# Nanobody substitutions at the surface of a chemoreceptor zinc-binding domain

A methionine on a target helix, surrounded by nanobody side chains, marks this site on the chemoreceptor zinc-binding domain-containing protein of *Roseateles aquatilis*. None of these binders has been made or assayed, and all structures and outcomes are computed.

Target sequence: MSPGSRRRQWKVSLRGAIERHEHLDADAISCDNRCQLGQWLHGAGGRRNGTQPKFMALPEEHRKFHEAAGEVARRINAGQMDDATRMLDSGSAFARSSGDVAVALNRVRRGF

Starting nanobody: QVQLVESGGGLVQAGGSLRLSCAASGFTHIIYSMAWYRQAPGKEREWVAAIGSGNDDIKYADSVKGRFTISRDNAKNTVYLQMNSLKPEDTAVYYCYVLSYRVYWGQGTQVTVSA

The predicted pose of the binder on its target:
């Protein structure tokens, strides 16, 4: 059973950090191979599915999501809370990449 | 330090051939797959071909089947794309993709096919 995505929790966590003025580890947040999905993509999932084009899209969309999340974290660390808030809103790179991961993950779950 | 360096692009007449190479260096983790993507001006990047860690798990996009051949030299950690019977619609920047501990992309090499 593959673990599901938890990207909704990222938005809640980042909004909480904005409200509390937390300092975040932006480098760790940017890292796309430490979360549950990332560990699977860059381990057993990759070994099994690495040449399937629908699978290959998922690691790239997941990388983009972590990059967007890391940028939000960097703005929070810089005290730029209004910018960080906008970067989490609909239409943002964070929101688009979250949706693109969900689409790519659904394609993988439905099989090839 | 991980690096991917593409080479072999250029200008060629329709019907001609090119061979692309992507040399991978600095990897300390298993490479699960290597692939070629391409991006034409004003279009989204599209997948072209993929090859697994063994040379026997190979896949092609329908638009290139029978014309393109992907291969790899594991001793040199290099993936190749032999492109035959080239068409103007093959004109694009070709990118190397490696799936390993992370996803890695090359900087791209331009292929231009004139009518």

Numbering runs sequentially along each chain and follows no antibody scheme. Each design makes one substitution in the current lead, the best binder so far, which is initially the starting nanobody.

## 1. Alanine 50 to histidine

Binder Ala50, in CDR2, rests against target Thr51 and Met56. With histidine, the modelled interaction gets much weaker. No reliable pose emerges, probably because the ring needs more room than the site offers.

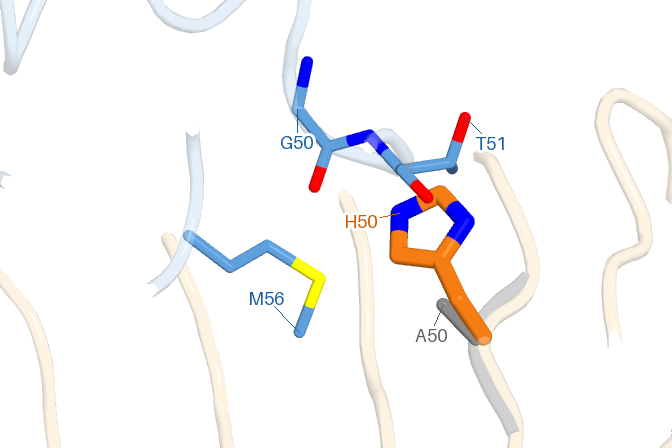
Alanine 50 (gray) to histidine (orange), laid onto the earlier pose, with target Gly50, Thr51 and Met56 (blue). Only one of the repeated predictions is pictured each time, with dashes for its possible hydrogen bonds; only those that persist from model to model count as bonds in the text.

## 2. Tyrosine 32 to glutamate

In CDR1, Tyr32 lies along target His42, Gly43, Gly46 and Arg47 and hydrogen-bonds to the His42 backbone. Glutamate is predicted to weaken binding greatly. Its placement is uncertain, but a charged side chain likely covers this glycine-rich surface poorly compared with a flat ring.

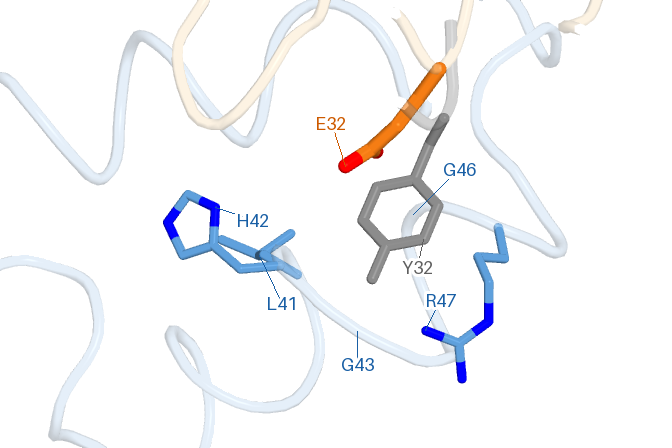
Tyrosine 32 to glutamate, with target His42, Gly43, Gly46 and Arg47.

## 3. Serine 100 to aspartate

Ser100 of CDR3 hydrogen-bonds to target His42 through its own backbone. Aspartate makes the modelled interaction far weaker and leaves no dependable pose. The larger, charged side chain may disturb the loop's shape.

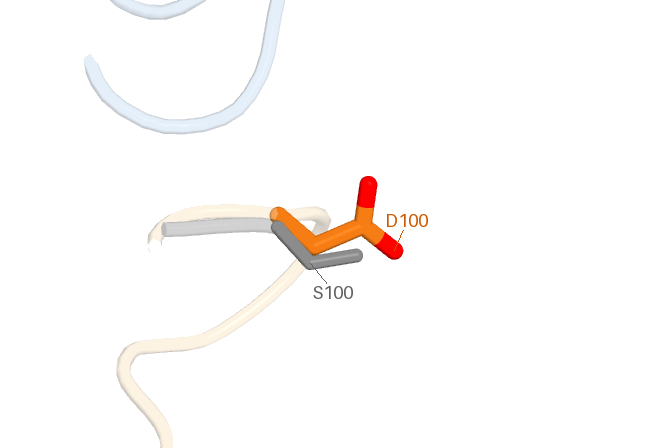
Serine 100 to aspartate, with no target residue near enough to draw.

## 4. Alanine 50 to leucine

Leucine replaces the binder's methyl side chain beside target Thr51 and Met56. Predicted binding weakens sharply, and the complex cannot be modelled with confidence. Since polar histidine and nonpolar leucine fare alike, size is the likely problem.

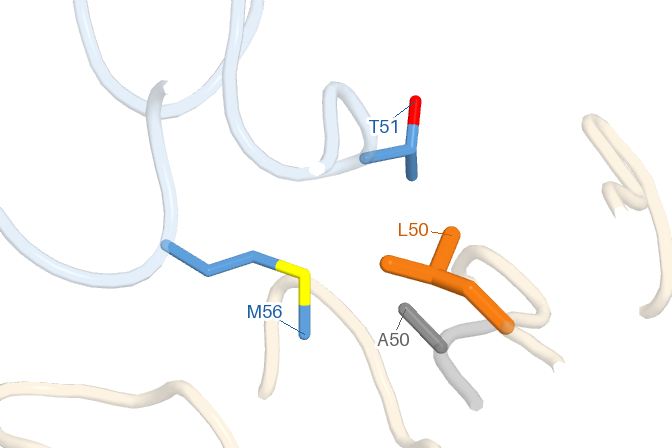
Alanine 50 to leucine, with target Thr51 and Met56.

## 5. Arginine 102 to serine

Arg102 in CDR3 forms a salt bridge with target Asp32. Serine is predicted to strengthen binding, and this design becomes the current lead.

Ser102 hydrogen-bonds to the same aspartate. Binder Val103 gains contact with target Glu60, while binder Leu99 loses target Phe55. A short hydroxyl side chain may satisfy the carboxylate without the cost of ordering a long, flexible arginine.

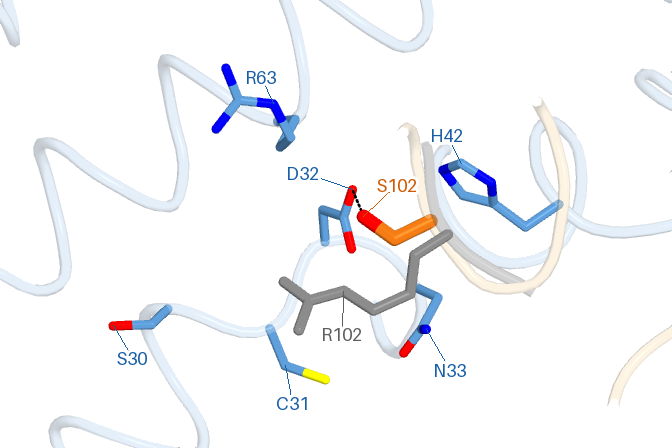
Arginine 102 to serine, with target Asp32, Asn33, His42 and Arg63.

## 6. Serine 33 to glycine

Ser33 in CDR1 touches target Gly50 and hydrogen-bonds to its backbone. The modelled interaction gets much weaker with glycine, and no trustworthy pose remains. Loss of the hydroxyl and added backbone flexibility could both contribute.

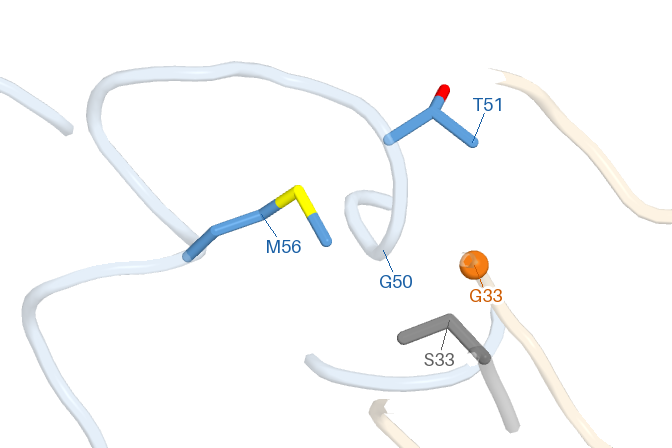
Serine 33 to glycine, with target Gly50, Thr51 and Met56.

## 7. Tyrosine 101 to serine

Tyr101 of CDR3 leans on target Asn33 and hydrogen-bonds to it through the binder backbone. With serine, the modelled interaction gets stronger, so the current lead now carries Ser101 and Ser102.

The hydrogen bond persists while the packing disappears. The ring thus seems dispensable, although the contacts do not explain why removing it helps.

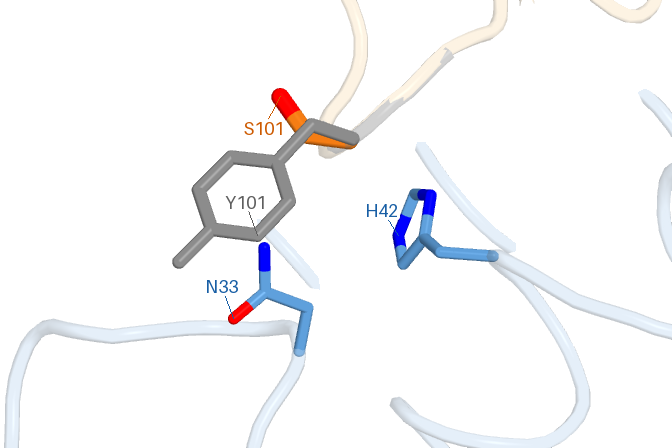
Tyrosine 101 to serine, with target Asn33 and His42.

## 8. Isoleucine 30 to valine

Ile30 in CDR1 only grazes target Arg47. Valine leaves predicted binding essentially unchanged and is not carried forward. It makes no lasting target contact, suggesting a peripheral position.

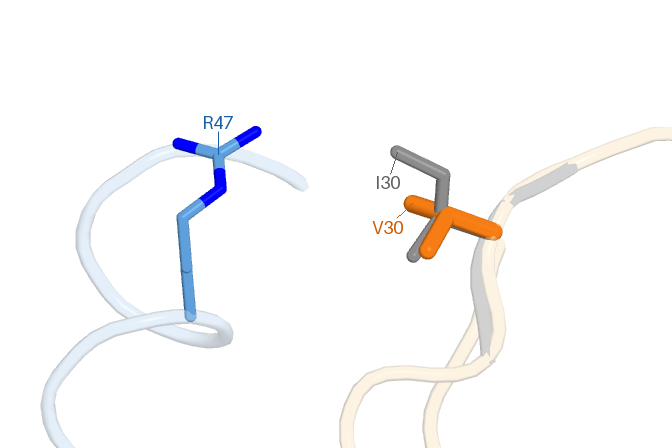
Isoleucine 30 to valine, with target Arg47.

## 9. Valine 103 to histidine

Val103 in CDR3 sits against target Pro59 and Glu60. Histidine is predicted to weaken binding substantially.

It keeps those contacts, hydrogen-bonds to Glu60 and reaches target Arg63, while binder Ser33 and Leu99 gain target Thr51 and Phe55, respectively. However, binder Tyr37 loses target Met56, Leu99 loses target Pro59, and Ser101 loses its bond to target Asn33. Accommodating the ring apparently costs more than the new contacts return.

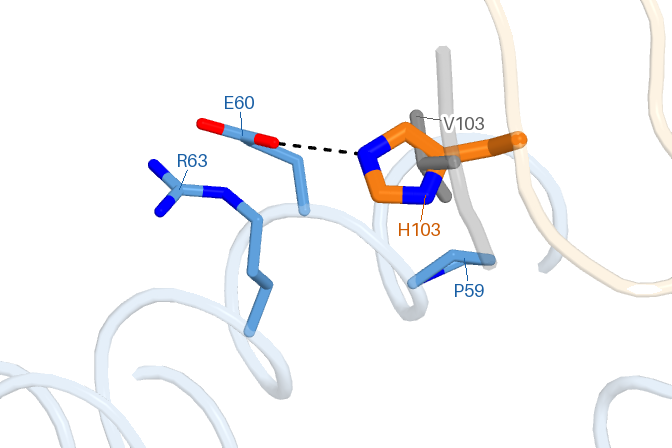
Valine 103 to histidine, with target Pro59, Glu60 and Arg63.

## 10. Serine 100 to leucine

Leucine replaces the binder serine whose backbone bonds to target His42. The modelled interaction becomes far weaker. That bond survives, but binder Val103 loses target Glu60, hinting at an indirect effect on CDR3.

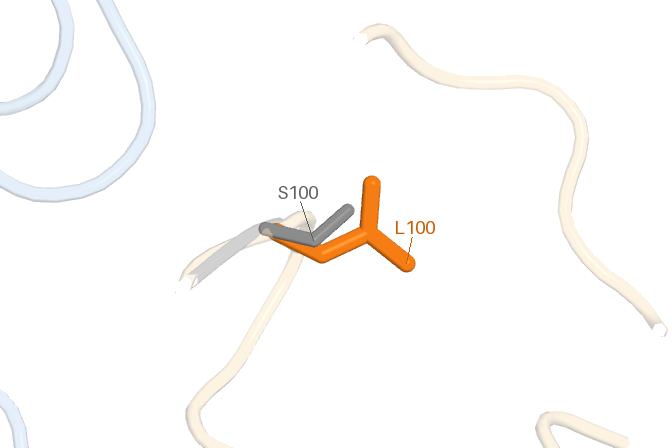
Serine 100 to leucine, with no target residue within drawing range.

## 11. Leucine 99 to valine

Leu99 of CDR3 contacts target Pro59. Shortening it to valine greatly weakens predicted binding.

Val99 merely brushes target Leu41 and His42. Binder His29 gains a hydrogen bond to the target His42 backbone, but binder Tyr37 and Trp47 lose target Met56, and Val103 loses target Glu60. Leucine's reach may help seat the wider interface.

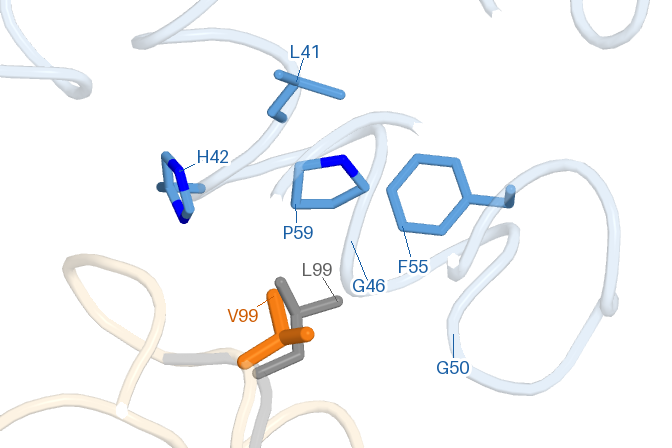
Leucine 99 to valine, with target Leu41, His42, Phe55 and Pro59.

## 12. Tyrosine 32 to phenylalanine

This substitution removes the hydroxyl from binder Tyr32, which bonds to the target His42 backbone. The modelled interaction holds about steady, and the current lead keeps tyrosine. Phenylalanine loses the bond but still covers target His42, Gly43, Gly46 and Arg47, so the ring probably supplies most of the benefit.

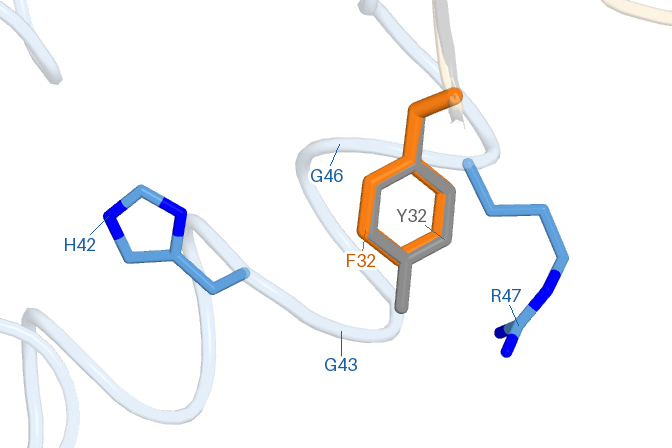
Tyrosine 32 to phenylalanine, with target His42, Gly43, Gly46 and Arg47.

## 13. Valine 103 to tyrosine

Tyrosine takes the place of the binder valine beside target Pro59 and Glu60. Binding is predicted to be much weaker, with no convincing pose. As with histidine, the ring is probably too bulky.

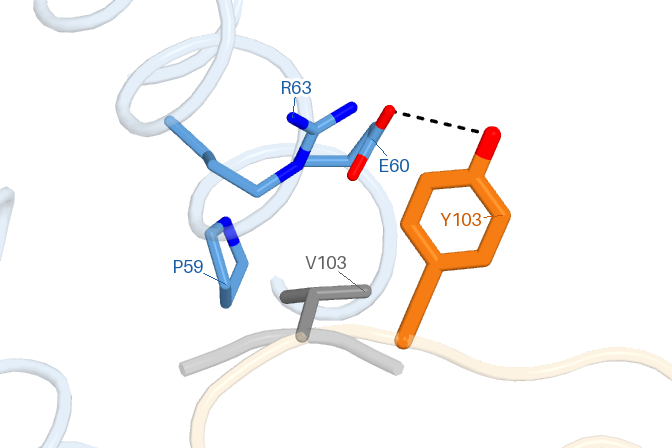
Valine 103 to tyrosine, with target Pro59, Glu60 and Arg63.

## 14. Serine 100 to isoleucine

Isoleucine adds a branched side chain where the binder backbone bonds to target His42. The modelled interaction weakens severely, and the pose is unresolved. Aspartate, leucine and isoleucine are all larger than serine, suggesting that the loop depends on its small size or its hydroxyl.

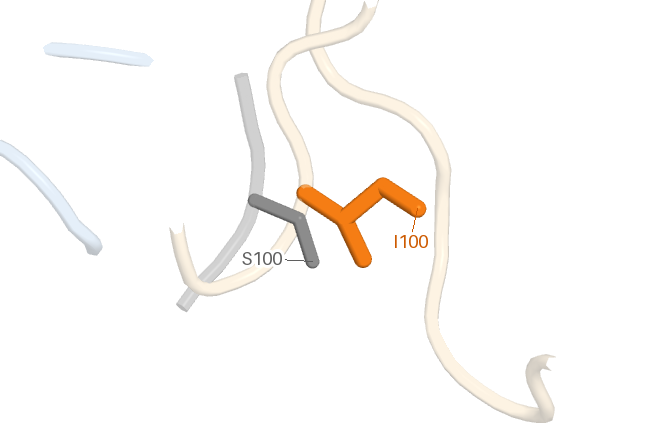
Serine 100 to isoleucine, with no target residue close enough to show.

## 15. Leucine 99 to phenylalanine

Binder Leu99, resting on target Pro59, becomes aromatic. The substitution is predicted to weaken binding greatly. Phe99 nevertheless touches target His42, Gly46, Gly50, Phe55 and Pro59. These contacts do not explain the loss, though crowding is possible.

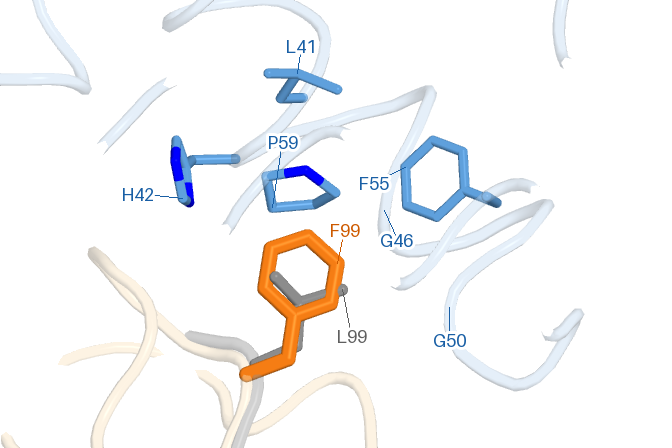
Leucine 99 to phenylalanine, with target His42, Gly46, Gly50, Phe55 and Pro59.

## 16. Isoleucine 51 to asparagine

Ile51 in CDR2 makes only glancing contact with target Thr51. Predicted binding is about the same with asparagine, and the current lead stands. The contact stays marginal, which likely explains the tolerance for a polar residue.

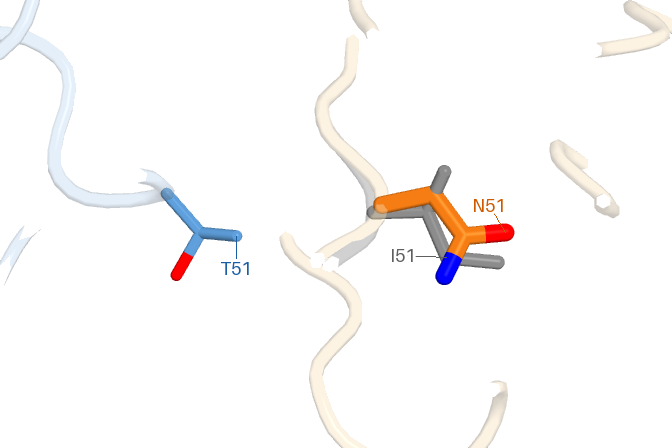
Isoleucine 51 to asparagine, with target Thr51.

## 17. Tyrosine 97 to methionine

Tyr97 of CDR3 lies against target Met56 and hydrogen-bonds to its backbone. With methionine, the modelled interaction gets far weaker.

Met97 scarcely reaches that residue, and the pose shifts. Binder Tyr32 leaves target His42 and Gly43 for Leu41 and Phe55, losing its hydrogen bond, while binder Ile30 meets target His42. Tyr97 appears to help fix the nanobody's orientation.

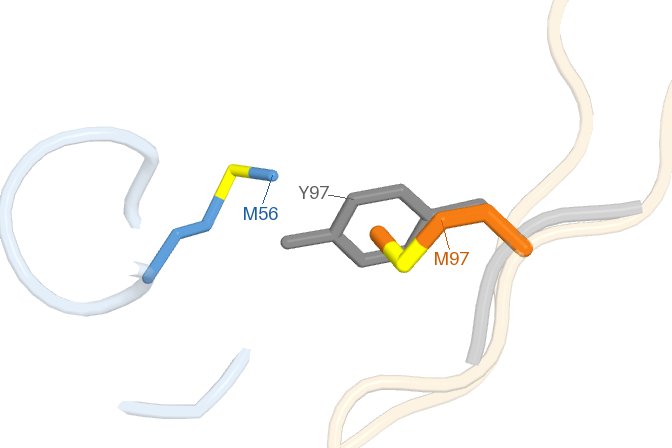
Tyrosine 97 to methionine, with target Met56 and the old binder laid onto the new pose.

## 18. Tyrosine 97 to glycine

Glycine removes the whole side chain with which binder Tyr97 engages target Met56. Predicted binding weakens drastically, and no reliable pose is found. This also suggests an anchoring role, though neither substitution separates the ring's contribution from the hydroxyl's.

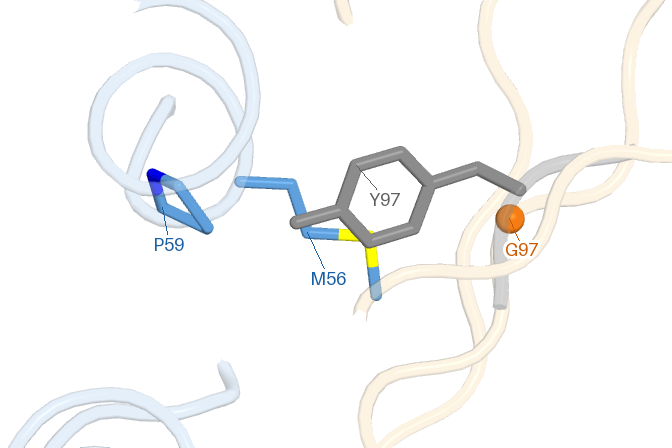
Tyrosine 97 to glycine, with target Met56 and Pro59.

## Final design

The best is design 7, which combines arginine 102 to serine with tyrosine 101 to serine. Its modelled interaction is much stronger than the starting nanobody's, and its interface is predicted with confidence.

Final sequence: QVQLVESGGGLVQAGGSLRLSCAASGFTHIIYSMAWYRQAPGKEREWVAAIGSGNDDIKYADSVKGRFTISRDNAKNTVYLQMNSLKPEDTAVYYCYVLSSSVYWGQGTQVTVSA

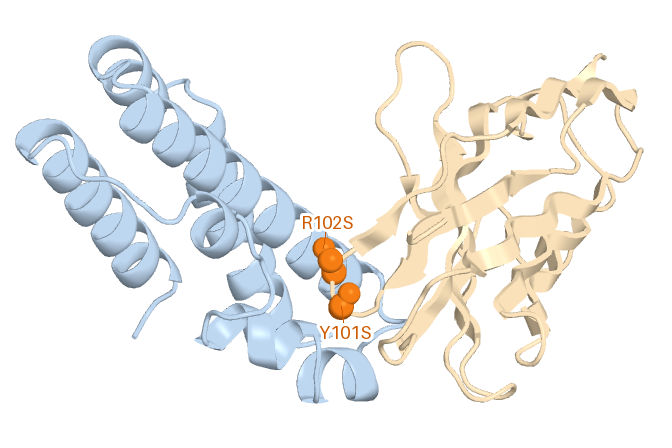
The final complex, with the target pale blue, the binder pale orange and the substituted side chains as orange spheres.

## What the target wants from a binder

Around target Met56, the predictions favor binder Tyr97 and a small Ala50, accompanied by framework Tyr37 and Trp47. The target surface from His42 to Gly50 suits tyrosine or phenylalanine at binder position 32 and serine at 33. Binder Asp57 and Lys59 hydrogen-bond to target Thr51, and binder Trp105 to target Glu60, but these binder positions, like 37 and 47, are never varied.

Along CDR3, the predictions favor leucine at 99, serines at 100 to 102 and a compact valine at 103. The serines engage target His42, Asn33 and Asp32, the first two through the binder backbone.

The predictions argue against enlarging binder positions 50, 100 or 103, resizing 99, removing the rings at 32 or 97, and placing glycine at 33. Extra contacts from a larger side chain do not by themselves mean stronger predicted binding.